# Designing an antibody against a phosphopantetheine-binding protein

A surface that mixes acidic, hydroxyl-bearing and hydrophobic side chains poses a chemical problem: a binder has to cover the nonpolar parts without leaving polar groups cut off from water and short of partners. The site here is such a surface, a largely helical patch on a phosphopantetheine-binding protein from Actinomycetes. The binder is an antibody Fv.

Target sequence: MTNTEAALTQAHTRVVGTLSEMIRRDVGALSADKRIVDDLGLDSTSILELLMKLEDEFGVEFDPDTFEPRHFETIGTLTEYVAGQAEEQD

Starting design: VH: QVQLQQSGPRLVRPSQTLSLTCAISGDSINSKFRFWSWIRQSPSRGLEWLGRTHAYLSGLNDYAVSVKSRITVNPDTSRNQFTLQLNSVTPEDTALYYCAREVFNEETAGTLGFDYWGQGTLVTVSS VL: QSALTQPASVSGSPGQSITISCTGTSSDIGRFDEVNWYQQHPDKAPKVLLYEVSKRPSGVSSRFSGSKSGNTASLTISGLQAEDQADYHCSSYGVRDPHVFGGGTKLTVL

Predicted starting complex, target first:
């Protein structure tokens, strides 16, 4: 497993762990293809909460200038963004 | 001191677009922990939240299910204001429209409710 | 119509305590601690009285208190005063929309 693959796997586990703490209902498996808005029901306030929890979890600060709409599309695309930010700030 | 000042037409014809503006003073539309909402009030429906924008999460506005297909809320960071556009209005859209600020509570991940409101704009949709 | 149920009106005399209920479901009030209360005098915008069920913003009298049990939140006004005569609105974080409001309650001070 490459360093990048290991980083993405670890980031995915931490993102899912964070989501589990804030989603208060059983939404089934939190797989990478789950849509954050449509499948998990998050709104912009919940997404802000998620980002703040992820900042704490990864020890980073997200830069809004790097946000793209696709980053909030699925658990997988969010994980890629978070992993990329954690690597850049390491 | 935070103030929200509304402007826009008070009479709109059916099928047209209702457009309102909310100018912010004493705060910045770009604040990370601020959400900027439109809320309306009518005798038959009471208070109804319509939608909100957040500069930090640009492009991820939330809209009420009842109006989602017809509504747009846009920030204008250069003028420190935000707008409501509600398309294809009918007389059922006649209401007193408010803009309001919502502050995110970092400690609880909830909000402080709507702590500042605009003065209200009574919009009549009529032929 | 309204997602949350409030009584249409309540009344009380100066000095008394009154309680206004706000009933939702296990999916909103029963699930989240994000119940807000607003006071609205005639021809004025609403003013937040309570947030997160029971918390008061700076400047709001301690005569206003809030609680919830199950799917029902309550606003209690103690030491009722003439200026408390107003409309009172509750709201909650909802399943589909982040804000759902009650129908409102008109408080009359006799």

All structures and outcomes here are computed predictions rather than measurements, and real binding may differ. Antibody residues carry H: for the heavy chain or L: for the light chain and are numbered sequentially along each chain. Target residues have no prefix. Each mutant is made from, and compared with, the best design so far.

## H:S58A

Q: What happens when H:S58A removes a hydroxyl from CDR-H2?

A: The swap is predicted to improve binding. The serine has no stable contact with the target, whereas the alanine rests against F67 and E68. Nearby, H:L60 trades F72 for S44, and L:Y93 loses its hydrogen bond to S46. A small nonpolar group plausibly sits comfortably beside the F67 ring. The swap is carried forward.

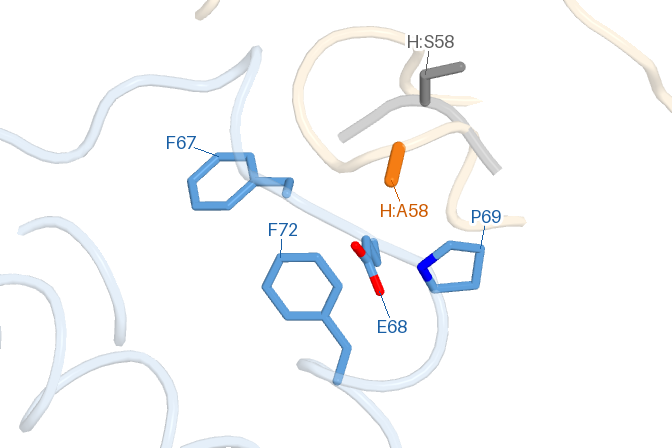
H:S58A is shown with the old side chain in gray, the new one in orange, and target residues F67, E68, P69 and F72 in blue. Here and below, any dashes link polar atoms that lie close in one sampled model; the text counts only contacts that most of the models share.

## H:K32S and L:Y93N

Q: How do two shorter polar residues fare, H:K32S in CDR-H1 and L:Y93N in CDR-L3?

A: This mutant is predicted to bind far worse. H:K32 lies against L48 and forms a salt bridge with E55, and serine does neither. L:Y93 hydrogen-bonds to D43, while asparagine only grazes R24 and D43. Both replacements seem too short, and a new salt bridge from H:K68 to D38 does not compensate. Neither is kept.

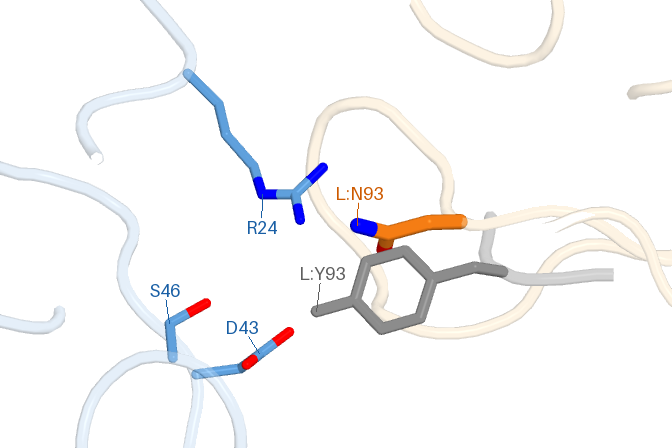
L:Y93N is shown with target residues R24, D43 and S46.

## H:F35Y and H:A58S

Q: What if H:F35Y adds a hydroxyl in CDR-H1 while H:A58S restores the one in CDR-H2?

A: The predicted effect is strongly negative. Beforehand, H:F35 covers S44, T45 and L48, and H:A58 meets F67 and E68. The mutant cannot be placed reliably on the target, so its contacts are unknown. It differs from the starting design only by H:F35Y, which suggests that this ring has little room for a hydroxyl. Both swaps are dropped.

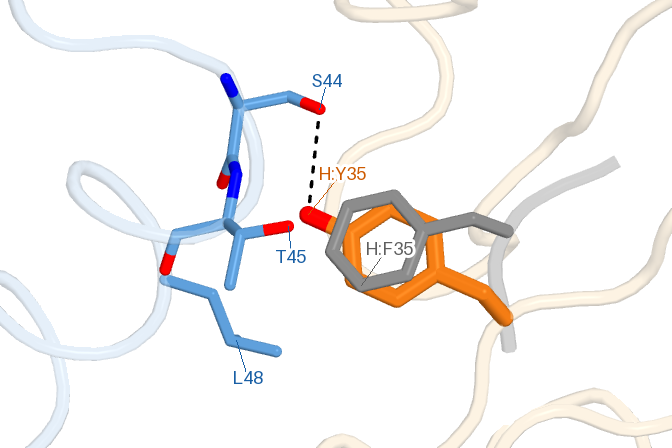
H:F35Y is shown with target residues S44, T45 and L48.

## H:K32F and H:R52Y

Q: What comes of exchanging two positive charges for aromatic rings, through H:K32F and H:R52Y?

A: The result is a much poorer predicted binder. H:R52, in CDR-H2, forms a salt bridge with D43 and hydrogen bonds to S44 and T45, while H:K32 pairs with E55. No dependable binding arrangement emerges for the mutant. Losing both partners for the target's acids is a likely cause, though the blame cannot be divided. The pair is discarded.

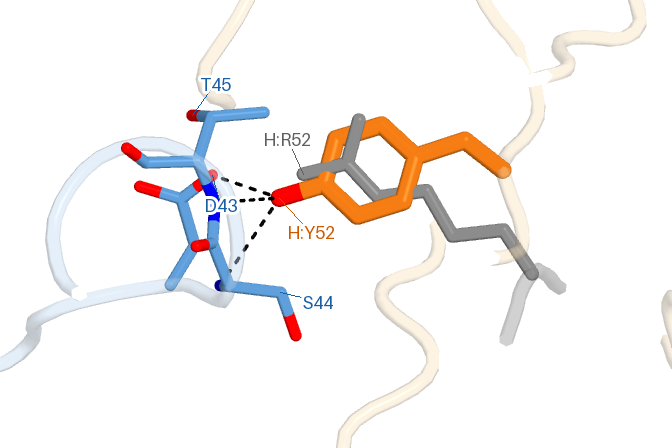
H:R52Y is shown with target residues D43, S44 and T45.

## H:K32N and L:Y93N

Q: How does L:Y93N fare when paired with H:K32N?

A: The pair is predicted to impair binding and is not kept. H:N32 gives up L48 and E55 for a faint touch on P64, and L:N93 holds no lasting contact. H:R52 also loses its hydrogen bond to T45. The penalty is milder than with H:K32S, but both mutants sacrifice the same links to E55 and D43, probably for lack of reach.

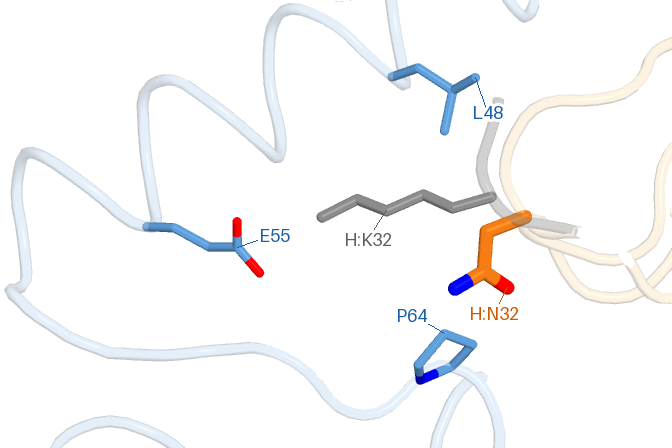
H:K32N is shown with target residues L48, E55 and P64.

## H:L57D

Q: What does H:L57D do by placing an acid in CDR-H2?

A: It is predicted to impair binding severely. The leucine sits against L48, and with aspartate the antibody has no reliable placement. Burying a carboxylate against a hydrophobic side chain would strip away its water and offer nothing in return, which probably explains the loss. Leucine stays.

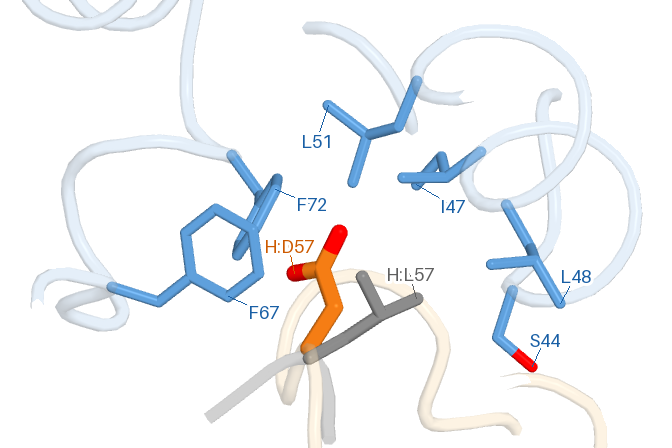
H:L57D is laid onto the earlier design's pose, with target residues S44, I47, L48, L51, F67 and F72.

## L:F32Y and L:G94S

Q: What follows from two new hydroxyls, L:F32Y in CDR-L1 and L:G94S in CDR-L3?

A: The predicted effect is positive. Neither position holds a steady contact with the target before or after, and elsewhere H:R52 loses its hydrogen bond to T45. The contacts do not explain the gain, and neither swap can be credited alone. Both join H:S58A in the best design so far.

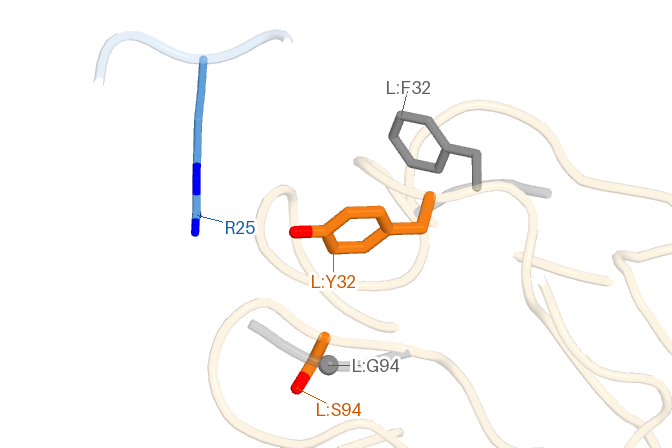
L:F32Y and L:G94S are shown with target residue R25, with the old binder laid onto the new pose.

## H:F33L and L:E34Q

Q: What if H:F33L removes a ring from CDR-H1 and L:E34Q removes a charge from CDR-L1?

A: This mutant is a poorer predicted binder. H:F33 leans on M52, a contact that leucine fails to hold. Neither L:E34 nor its replacement engages the target, and H:R52 regains its bond to T45. The lost ring is the more visible suspect, but the pair cannot settle that. Both swaps are left behind.

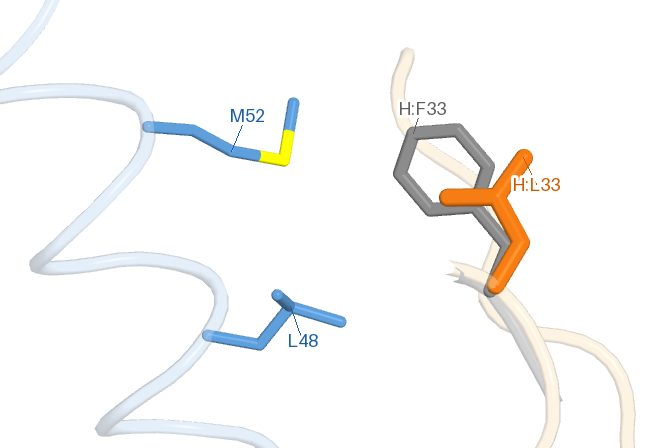
H:F33L is shown with target residues L48 and M52.

## H:F33V

Q: How does a single swap at that position, H:F33V, turn out?

A: It is predicted to bind worse. Valine also loses M52, and H:L57 shifts from L48 to S44 as H:Y56 picks up L48. Aromatic rings pair well with methionine, and the two smaller aliphatic replacements suggest that reach or a flat face matters here. Phenylalanine stays.

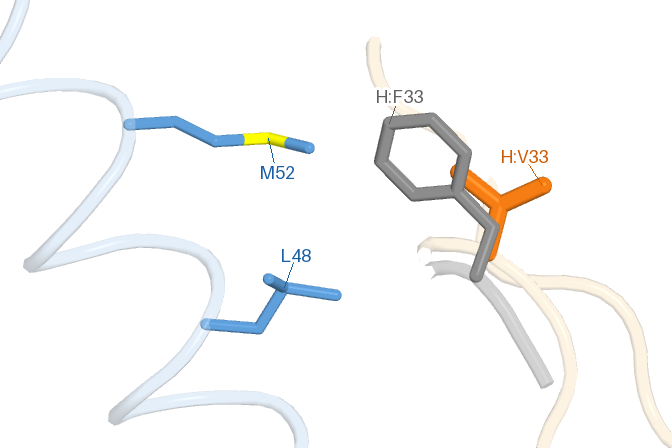
H:F33V is shown with target residues L48 and M52.

## H:A58S and H:F104Y

Q: What happens when H:A58S is combined with H:F104Y in CDR-H3?

A: Predicted binding is essentially unchanged. H:A58 now touches F67, E68 and P69, while serine keeps only F67 but adds a hydrogen bond to its backbone. H:Y104 retains the phenylalanine's contacts with T45, L48 and M52 and loses E49. The swaps may each be neutral or may offset one another. Neither is adopted.

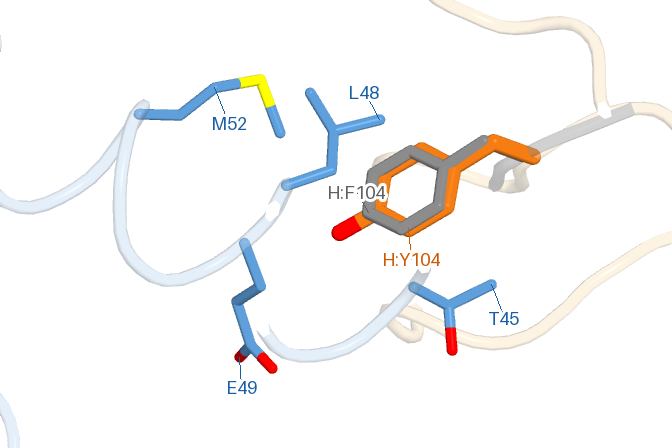
H:F104Y is shown with target residues T45, L48, E49 and M52.

## H:Y56P and H:A58M

Q: How does CDR-H2 respond to H:Y56P together with H:A58M?

A: The predicted effect is negative. Tyrosine lies against P64 and F67, which proline only skims. Methionine, though larger than alanine, merely brushes F67 and P69 and loses E68. The salt bridge from H:R52 to D43 also goes. Proline may distort the loop, or methionine may be too long to sit close. Both are dropped.

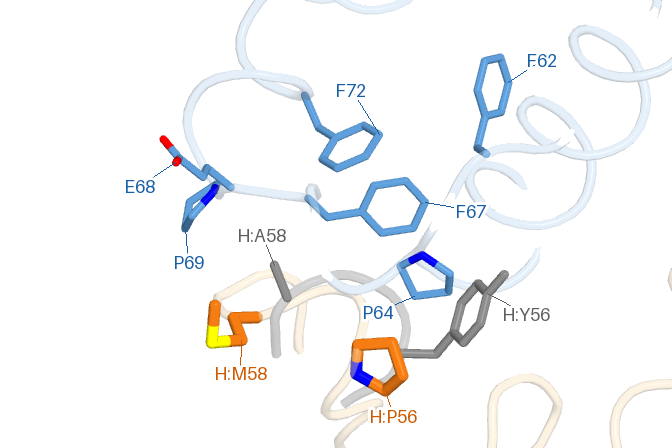
H:Y56P and H:A58M are shown with target residues F62, P64, F67, E68, P69 and F72.

## H:H54A and H:L112H

Q: What results from H:H54A in CDR-H2 alongside H:L112H in CDR-H3?

A: This mutant is a better predicted binder. H:H54 grazes L48 and its replacement grazes S44, while neither H:L112 nor H:H112 has a stable target contact. The main changes lie nearby: H:F33 moves from M52 to L48, H:Y56 also reaches L48, and H:R52 regains its hydrogen bond to T45. Meanwhile H:K32 releases L48 and E55.

The smaller alanine may let the rings close around L48, although neither swap is tested alone. Both are carried forward.

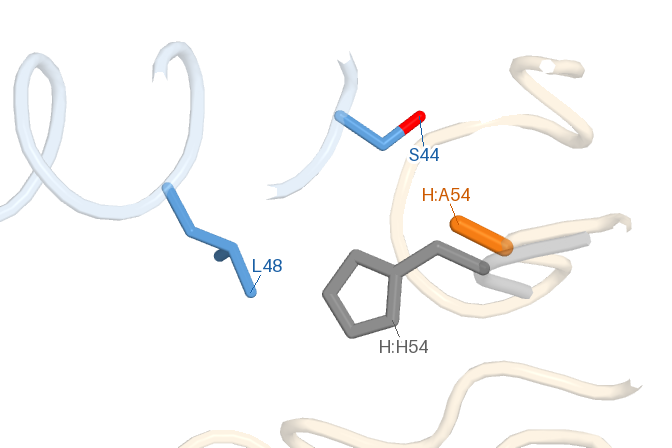
H:H54A is shown with target residues S44 and L48.

## H:E106K

Q: What does reversing a CDR-H3 charge with H:E106K do?

A: The predicted effect is about neutral. Glutamate and lysine both rest against M52. That contact presumably uses the carbon stretch of the side chain, so the charge at its tip matters little. Glutamate is retained.

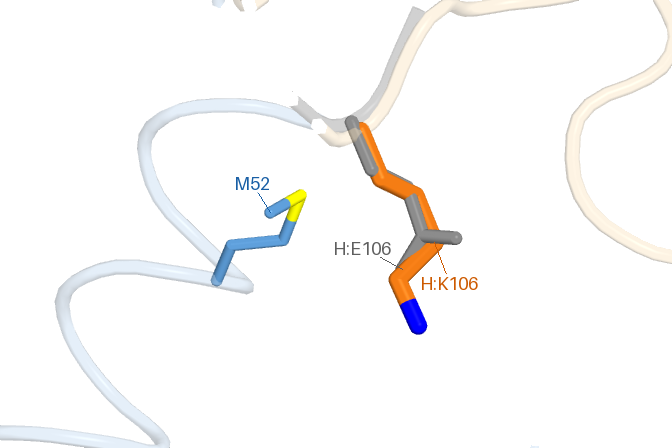
H:E106K is shown with target residue M52.

## H:R52Y

Q: How does H:R52Y behave on its own?

A: The mutant is predicted to bind far worse. Arginine hydrogen-bonds to T45, whereas tyrosine lies against R25, with the antibody docked differently. Both mutants containing this swap lose the original placement, suggesting that arginine's long, charged hydrogen-bond donor helps orient the binder. Arginine stays.

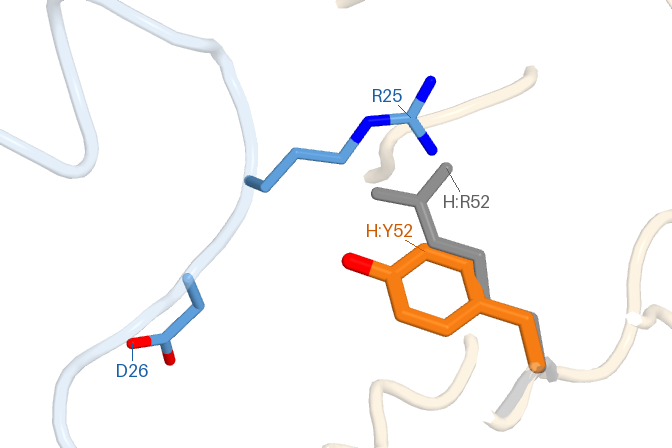
H:R52Y is shown with target residues R25 and D26, with the old binder laid onto the new pose.

## H:A54F

Q: What happens when H:A54F puts a large ring in place of a methyl group?

A: The swap is predicted to impair binding. Alanine scarcely reaches S44, while phenylalanine presses against both S44 and L48. H:F33 and H:Y56 lose L48, and H:K32 returns to L48 and E55, much as when histidine occupies this position. The new ring seems to displace neighbors that cover L48 more favorably. Alanine is kept.

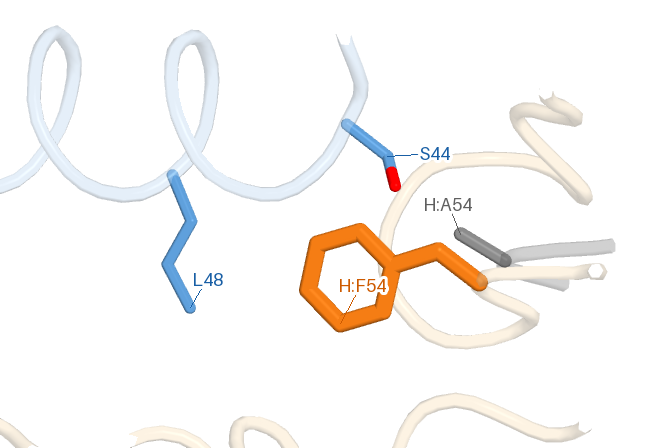
H:A54F is shown with target residues S44 and L48.

## The resulting design

The best design overall carries H:H54A, H:S58A, H:L112H, L:F32Y and L:G94S. It is predicted to bind far better than the starting design, and its interface is modelled with confidence.

Final design: VH: QVQLQQSGPRLVRPSQTLSLTCAISGDSINSKFRFWSWIRQSPSRGLEWLGRTAAYLAGLNDYAVSVKSRITVNPDTSRNQFTLQLNSVTPEDTALYYCAREVFNEETAGTHGFDYWGQGTLVTVSS VL: QSALTQPASVSGSPGQSITISCTGTSSDIGRYDEVNWYQQHPDKAPKVLLYEVSKRPSGVSSRFSGSKSGNTASLTISGLQAEDQADYHCSSYSVRDPHVFGGGTKLTVL

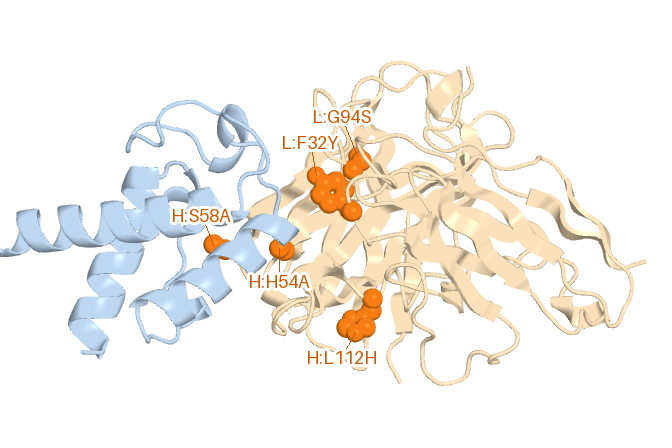
The whole final complex is shown with the target in pale blue, the binder in pale orange, and side chains that differ from the start as orange spheres.

## What this target wants from a binder

The predictions favor a nonpolar cover over L48, built from the rings of H:F33, H:F35, H:Y56 and H:F104 together with H:L57. H:F104 extends that cover to M52, and H:L57 to F67 and F72. Small residues appear to help it fit: H:A54 leaves room for the rings, and H:A58 sits against F67, E68 and P69, where serine is comparable when paired with H:F104Y.

Along the polar stretch from D43 to S46, the predictions favor hydrogen-bonding side chains: H:R52 for T45, the framework residue H:D62 for S44, and L:Y93 for D43 and S46. H:E106 tolerates charge reversal, and the salt bridge to E55 appears dispensable. L:Y32, which ends up against R24, belongs to the favored design along with L:S94 and H:H112, though their individual contributions are unknown.

The predictions argue against an acid in place of H:L57, tyrosine in place of H:R52 or H:F35, smaller aliphatic residues in place of H:F33, and bulk in place of H:A54. They also disfavor shortening H:K32 and L:Y93 together, and combining H:Y56P with H:A58M.